Engineer: What part of the target does this binder cover?

Analyst: The target is a bacterial DUF433 domain-containing protein. The covered surface is mostly helical and rich in arginine, with a few glutamates and aspartates, and with leucine, methionine, proline and tryptophan forming greasy ground between the charges.

Engineer: These are the two chains, the second being a 68-residue minibinder of three helices.
Target: MTAELVDAIPLSRDAHGVYRIGGNRVTLDLVVRAFNRGATPEEIAQDFPSLQLPDIYQVIGYYLKHGTELAEYFDRRNREEQQMLEAHREEWSPRGLRERLLARRPNR
Starting binder: DEEDEEDLKEALEHFNKFWKSFKKSSDDDQDLIISVFVQVTEDFADDLLSESVFKSASRYILSKLLSQ

Backbone model:
């Protein structure tokens, strides 16, 4: 058996269908979102200190190779996120915060 | 300076609303709250003049949320 020649991708799907990294609470969604905004794996490791840098590189590589297969997963997660945001719209809205911050510094 | 400190204070007060909801929620809802927090942070950071201050506050809150 030559299983030790290829490391498994540190990505697992839990009972609710959520992809998690390295048995960690951090989801694939969070890492991919940061990557797509231009974050390096090293910057992602700063944002998620529980992750190991090699694991971040491996899941990004997996995402880049299998993005089409993951598209439905991300669409579902995005819909769930938007439902959560809408349910808390008044409580969590950034619009009021943005306007308050700009009002304190109107000439920025 | 003083204006950066007030921006940080406002940002942290806003972010504590996510924390309050997070503490009351199931594990599955907590993961969604974290994702929404990141999304809101990204949308907001694009408009701020003190982007580095907001990014630091976001990293702090994210660390709290993920450490349970």
């Amino acid at each position: 058996m030559t299983a030790e020649l290829v490391d498994a991708i540190p990505l697992s799907r839990d009972a609710h269908g959520v992809y998690r990294i390295g048995g960690n609470r951090v989801t694939l969604d969070l890492v991919v979102r940061a990557f797509n905004r231009g974050a390096t794996p090293e910057e992602i490791a700063q944002d998620f200190p529980s992750l190991q840098l090699p694991d971040i590189y491996q899941v990004i590589g997996y995402y880049l190779k299998h993005g089409t297969e993951l598209a439905e997963y991300f669409d579902r997660r995005n819909r769930e996120e938007q439902q959560m945001l809408e349910a808390h719209r008044e409580e969590w809205s950034p619009r009021g915060l943005r306007e308050r911050l700009l009002a304190r510094r109107p000439n920025r | 300076d003083e204006e950066d400190e007030e921006d940080l204070k406002e940002a942290l007060e806003h972010f504590n609303k996510f924390w309050k909801s997070f503490k009351k929620s199931s594990d599955d809802d907590q993961d969604l709250i974290i994702s929404v927090f990141v999304q809101v942070t990204e949308d907001f950071a694009d408009d701020l003049l003190s982007e580095s201050v907001f990014k630091s506050a976001s990293r702090y809150i994210l660390s709290k949320l993920l450490s349970q």

Analyst: The binder's acidic first helix faces the target's Arg100, Arg104 and Arg105. Its second helix crosses the middle, near Leu30, Met84 and Trp92, and its third touches an edge around Phe48. Every structure and every change in binding discussed here is a model's computation, not a laboratory observation, so real binding remains unknown.

Engineer: The first mutant carries Leu32 to Ile and Phe44 to Leu. Leu32 touches the target's Glu80, Glu81 and Met84; Phe44 covers Pro94, Leu97, Arg98 and Leu101. What is the expected binding outcome?

Analyst: Probably improved binding, so both substitutions are carried forward. Ile32 keeps all three contacts, while Leu44 gives up only Leu101. The contacts don't explain the gain, and the pair can't be separated.

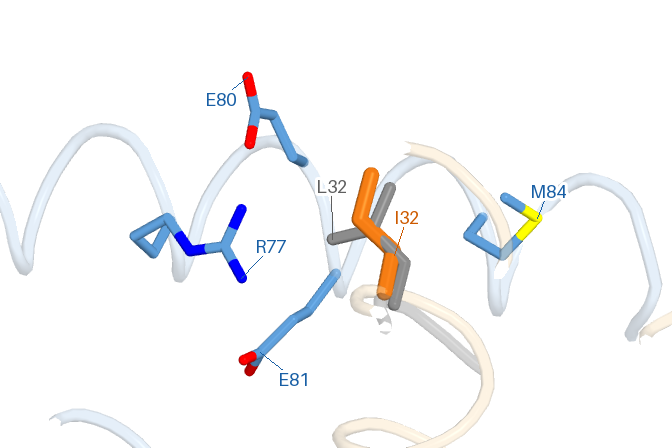
Close-up of Leu32 to Ile, with the old side chain gray, the new one orange, and the target's Arg77, Glu80, Glu81 and Met84 blue. Each close-up shows one of several predicted models, with close polar atoms joined by dashes; the text goes by what most predictions agree on, which may be fewer bonds.

Engineer: On that new best design, take Glu3 to Gln with Phe18 to Leu. Glu3 forms a salt bridge with the target's Arg105, and Phe18 lies against Trp92. Is this mutant worse at binding than the best design so far?

Analyst: Yes, worse, by prediction, so neither is kept. Gln3 shifts to Arg104, hydrogen-bonding to its backbone, and Leu18 still meets Trp92. The lost charge pair and the smaller, non-aromatic side chain may each contribute.

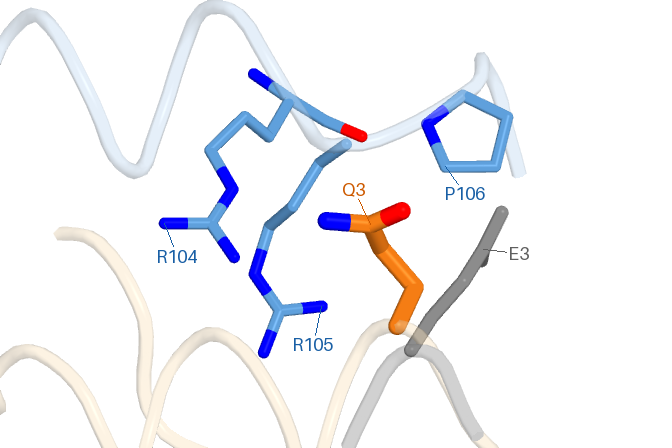
Close-up of Glu3 to Gln, with the target's Arg104, Arg105 and Pro106.

Engineer: Now Ser21 to Gly and Ile32 to Glu. Ser21 touches the target's Trp92; Ile32 sits over Glu80, Glu81 and Met84. Does this pair weaken or strengthen the grip?

Analyst: It weakens it greatly, according to the model, and the best design stays as it was. The model finds no reliable placement for this mutant, so there are no new contacts to read. A likely factor is repulsion between Glu32 and the target's two glutamates, though Gly21 is not ruled out.

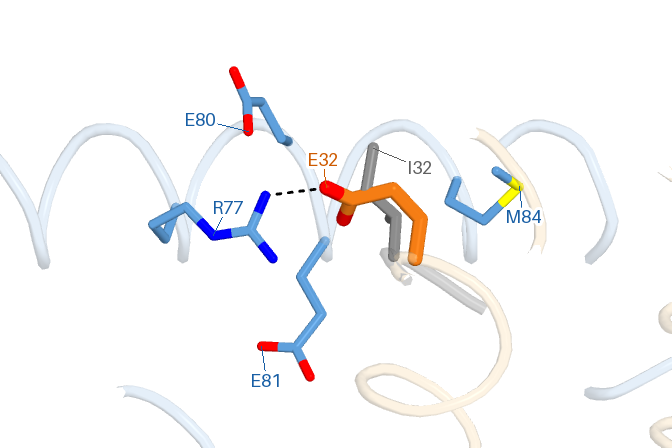
Close-up of Ile32 to Glu, with the target's Arg77, Glu80, Glu81 and Met84.

Engineer: Next, Val36 to Pro and Leu44 to Phe. Val36 touches the target's Glu81, Met84, Leu85 and Trp92, and Leu44 touches Pro94, Leu97 and Arg98. Is the pair harmful or helpful?

Analyst: Harmful, apparently, and by a large predicted margin; both are dropped. Again no dependable pose emerges. Proline tends to disrupt helices, and position 36 lies within one, so that is a plausible cause. Phe44 can't be judged separately.

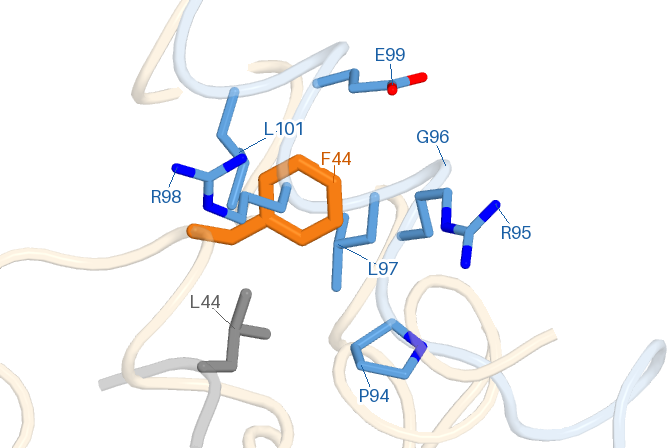
Close-up of Leu44 to Phe, laid onto the earlier design's pose, with the target's Pro94, Arg95, Gly96, Leu97, Arg98, Glu99 and Leu101.

Engineer: Report the expected outcome of Ser35 to Thr with Leu66 to Phe. Ser35 touches and hydrogen-bonds to the target's Glu81; Leu66 rests on Val26 and Phe48.

Analyst: Likely impaired relative to the best design so far, which stands. Thr35 still touches Glu81 but loses the hydrogen bond. Phe66 spreads further, adding Arg25 and Leu30. Extra contact evidently doesn't guarantee a better prediction, and the contacts don't settle which substitution costs more.

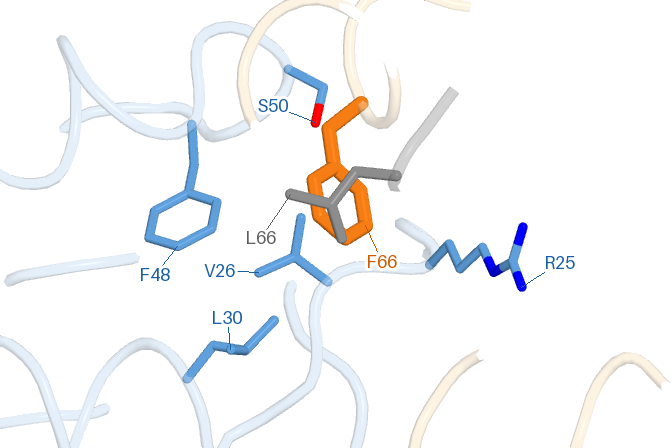
Close-up of Leu66 to Phe, with the target's Arg25, Val26, Leu30 and Phe48, and residue Ser50.

Engineer: Consider Phe18 to Ile and Val36 to Arg. Phe18 lies on the target's Trp92, and Val36 reaches Glu81, Met84, Leu85 and Trp92. What is the expected binding outcome?

Analyst: Probably unchanged binding, so the mutant is not adopted. Ile18 touches Glu91 as well as Trp92, while Arg36 keeps only Leu85. Elsewhere, the binder's His14 loses Trp92 and its Asp7 gains a salt bridge with Arg108. These gains and losses may roughly cancel.

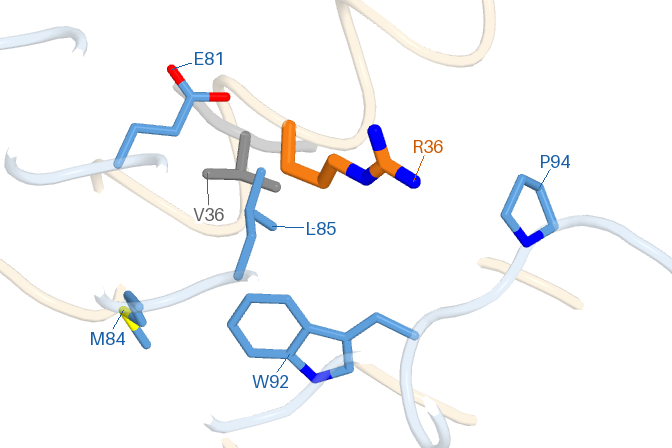
Close-up of Val36 to Arg, with the target's Glu81, Met84, Leu85, Trp92 and Pro94.

Engineer: Then Ile34 to Ser and Asp47 to Phe. Ile34 covers the target's Leu30; Asp47 forms a salt bridge with Arg98. Is this mutant worse than the best design so far?

Analyst: Yes, it is predicted to be worse, and the best design is unchanged. Ser34 hardly reaches Leu30. Phe47 touches Arg98 and Leu102 but can't pair with the arginine's charge. Losing greasy cover in one place and a charge pair in the other probably hurts, in unknown proportion.

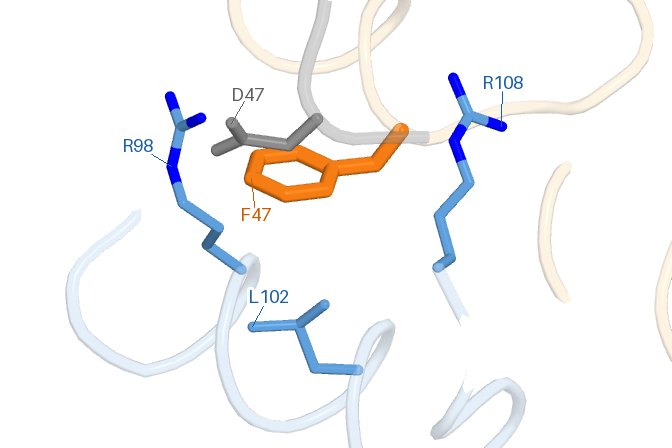
Close-up of Asp47 to Phe, with the target's Arg98, Leu102 and Arg108.

Engineer: Take Ala11 to Ile and Ser35 to Leu. Ala11 only grazes the target's Leu97, and Ser35 touches and hydrogen-bonds to Glu81. Is the grip weaker or stronger?

Analyst: Stronger, the model predicts, and both substitutions join the best design. Ile11 now meets Leu101. Leu35 gives up the hydrogen bond but covers Asp29, Leu30 and Glu81, and its backbone hydrogen-bonds to Arg33. Larger nonpolar side chains near the target's leucines are a reasonable explanation, though the two weren't tried apart.

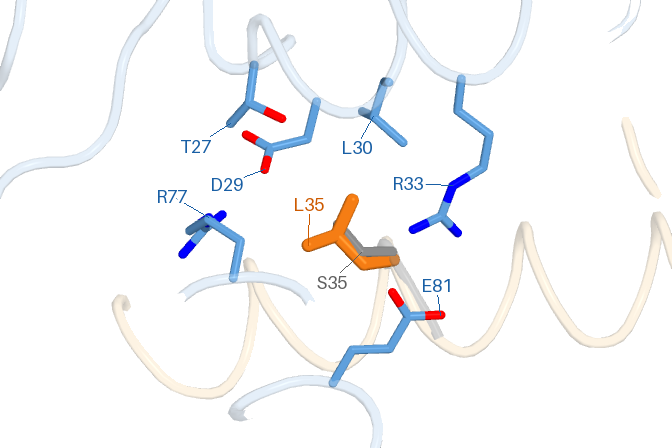
Close-up of Ser35 to Leu, with the target's Thr27, Asp29, Leu30, Arg33, Arg77 and Glu81.

Engineer: On this design, try Val36 to Tyr and Leu44 to Glu. Val36 still touches the target's Glu81, Met84, Leu85 and Trp92; Leu44 touches Pro94 and Arg98. Harmful or helpful?

Analyst: Harmful, apparently, with a large predicted loss, so neither is kept. The model offers no trustworthy pose. Tyr36 may be too bulky for a spot filled by valine, and Glu44 puts a charge beside a proline; either could matter.

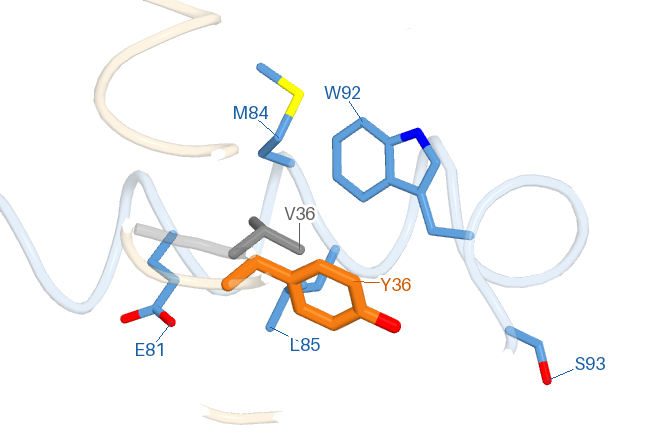
Close-up of Val36 to Tyr, with the target's Glu81, Met84, Leu85, Trp92 and Ser93.

Engineer: Report the expected outcome of Glu10 to Asp with His14 to Phe. Glu10 forms salt bridges with the target's Arg100 and Arg104. His14 touches Trp92 and Leu97 and hydrogen-bonds to the backbone of Trp92.

Analyst: Likely improved relative to the best design so far, and both are carried forward. Asp10 keeps both salt bridges. Phe14 loses the hydrogen bond but covers Trp92, Ser93, Pro94 and Leu97. A greasy aromatic ring plausibly suits that patch, although the pair is untested separately.

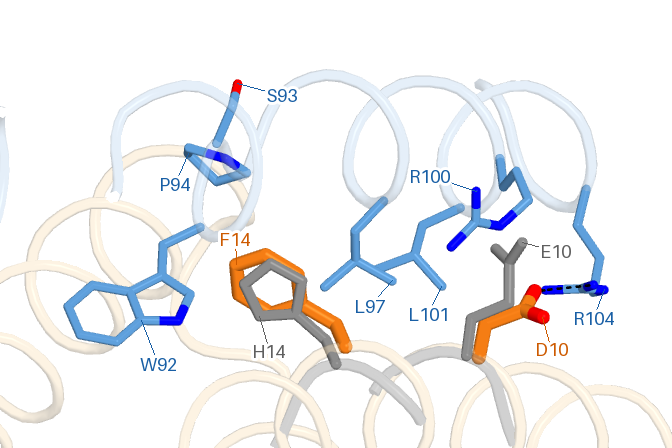
Close-up of His14 to Phe and Glu10 to Asp, with the target's Trp92, Ser93, Pro94, Leu97, Arg100, Leu101 and Arg104.

Engineer: What about Leu35 to Phe and Glu42 to Leu? Leu35 covers the target's Asp29, Leu30 and Glu81; Glu42 touches Arg33 and Arg37, with a salt bridge to Arg37. What is the expected binding outcome?

Analyst: Probably diminished binding, so Leu35 and Glu42 stay. Phe35 adds Arg33 and Arg77 to its contacts, while Leu42 keeps both arginines but loses the salt bridge. The contacts alone don't explain the size of the cost or where it arises.

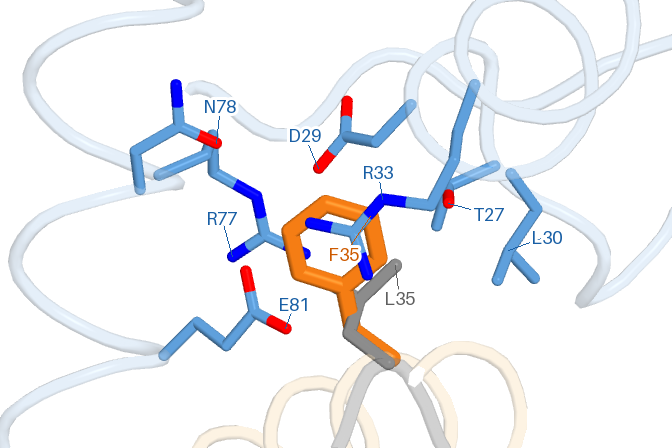
Close-up of Leu35 to Phe, with the target's Thr27, Asp29, Leu30, Arg33, Arg77, Asn78 and Glu81.

Engineer: Now Asp31 to Asn and Ile34 to Gln. Asp31 forms salt bridges with the target's Arg20 and Arg25, and Ile34 covers Leu30. Is the mutant worse than the best design so far?

Analyst: Yes, far worse, by prediction, and it is set aside. Asn31 hydrogen-bonds to Arg77 instead, and Gln34 only brushes Arg25 and Leu30. Neutral asparagine can't replace the charge pairing, and polar glutamine is a poor match for leucine; both probably count.

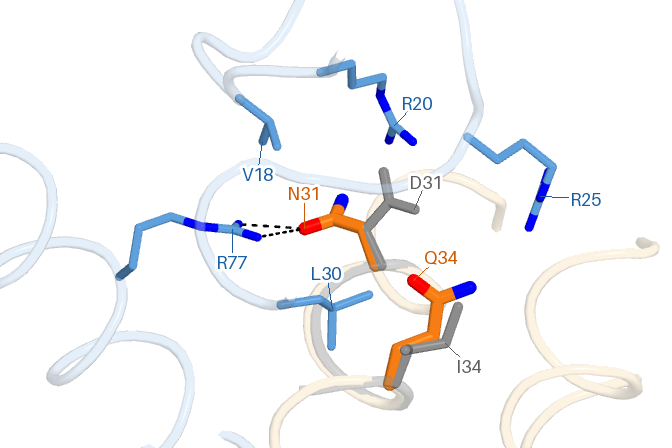
Close-up of Asp31 to Asn and Ile34 to Gln, with the target's Val18, Arg20, Arg25, Leu30 and Arg77.

Engineer: Val40 to Ile comes with Glu42 to Phe. Val40 lightly touches the target's Leu85, Trp92 and Pro94; Glu42 has its salt bridge with Arg37 and also touches Arg33. Does the grip weaken or strengthen?

Analyst: Neither; the predicted grip is essentially unchanged, and the mutant is not adopted. Ile40 makes the same light contacts. Phe42 touches Arg33, Ala34 and Arg37 without the salt bridge. Losing that charge pair can evidently be offset, so it is a weak explanation on its own for the earlier Leu42 result.

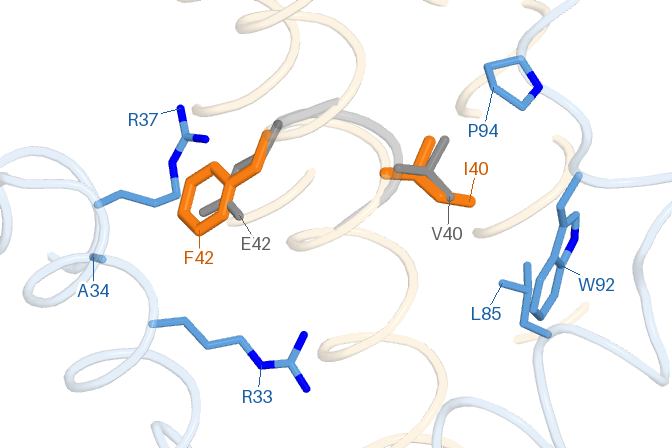
Close-up of Glu42 to Phe and Val40 to Ile, with the target's Arg33, Ala34, Arg37, Leu85, Trp92 and Pro94.

Engineer: Next, Val36 to Ala and Leu65 to Met. Val36 touches the target's Glu81, Met84, Leu85 and Trp92, while Leu65 just grazes Arg25. Harmful or helpful?

Analyst: Helpful, apparently, in the model's ranking, and both are carried forward. Ala36 keeps only Leu85, and Met65 still just grazes Arg25. The binder's Leu48 gains Leu101. Fewer contacts at 36 don't explain a gain, and the pair leaves the credit open.

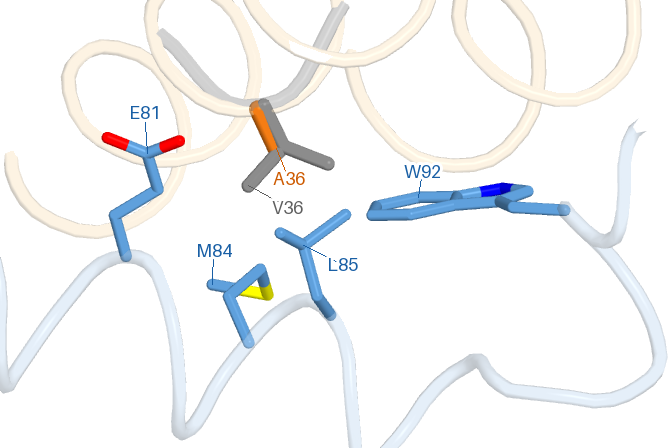
Close-up of Val36 to Ala, with the target's Glu81, Met84, Leu85 and Trp92.

Engineer: Report the expected outcome of Ser50 to Ala with Ser63 to Asn. Neither serine has a steady contact with the target.

Analyst: Likely comparable to the best design so far, which is retained. Ala50 remains without a contact. Asn63 hydrogen-bonds to the backbone of the target's Asp47 and touches Pro49, but Leu48 loses Leu101. That exchange may explain the even result.

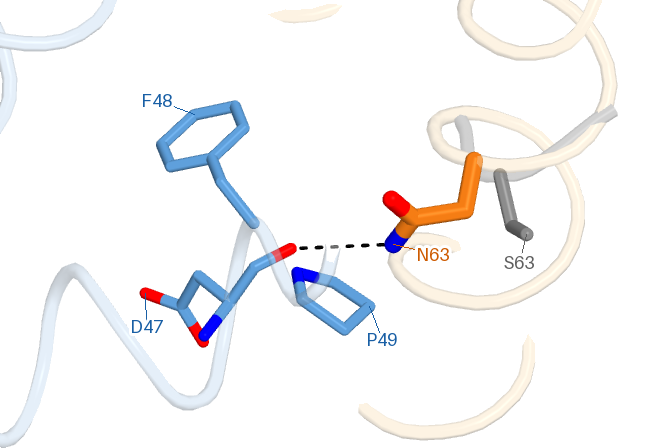
Close-up of Ser63 to Asn, with the target's Asp47, Phe48 and Pro49.

Engineer: Glu3 to Gln returns, now with Gln39 to Lys. Glu3 touches the target's Arg104 and Arg105, with a salt bridge to Arg105; Gln39 hydrogen-bonds to Arg33. What is the expected binding outcome?

Analyst: Probably unchanged binding, so neither is adopted. Gln3 keeps both contacts and hydrogen-bonds to Arg105, which may partly stand in for the charge pair. Lys39 only skims Arg33, Glu81 and Leu85.

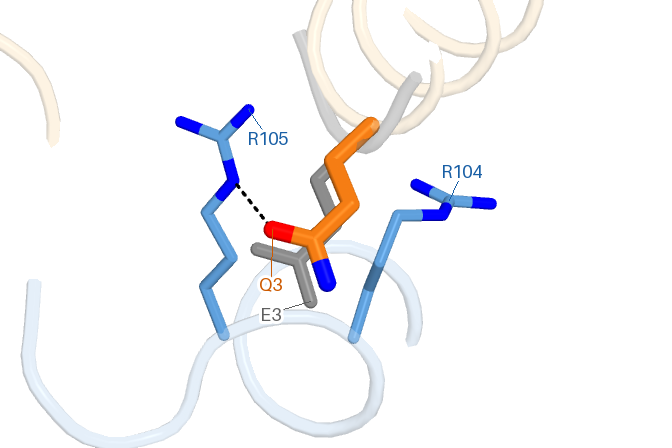
Close-up of Glu3 to Gln, with the target's Arg104 and Arg105.

Engineer: Which design stands as the overall best?

Analyst: The mutant that added Ala36 and Met65, which also carries Asp10, Ile11, Phe14, Ile32, Leu35 and Leu44. It is predicted to bind far better than the starting design.
Best design: DEEDEEDLKDILEFFNKFWKSFKKSSDDDQDIIILAFVQVTEDLADDLLSESVFKSASRYILSKMLSQ

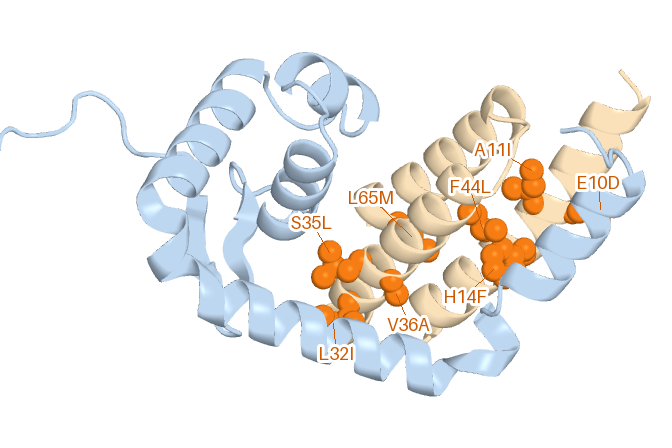
The whole complex, with the target pale blue, the binder pale orange, and the side chains that differ from the start as orange spheres.

Engineer: So what does this target want from a binder?

Analyst: The predictions favor acidic side chains facing its arginines. Binder positions 1, 3, 4, 6, 7 and 10 serve Arg100, Arg104, Arg105 and Arg108; Asp31 serves Arg20 and Arg25; Asp46 and Asp47 serve Arg37 and Arg98. Not every charge looks essential: Gln3 and Phe42 each appear in a mutant that holds level.

Between the charges, the target wants nonpolar side chains: Phe14 and position 18 near Trp92, Ile32 and Ile33 near Met84, Ile34, Leu35 and Val38 near Leu30, Leu44 by Pro94, and Leu62 and Leu66 by Phe48. Position 36 seems best kept small, though arginine there holds level in one pairing.

As for what to avoid, the predictions warn against glutamate at 32, beside the target's own glutamates, proline or tyrosine at 36, polar replacements at 34, and loss of the charge at 31. Phenylalanine at 35 or 66 also gains contacts without a better prediction. All of these were tried in pairs, so each warning is a lead rather than a proven cause.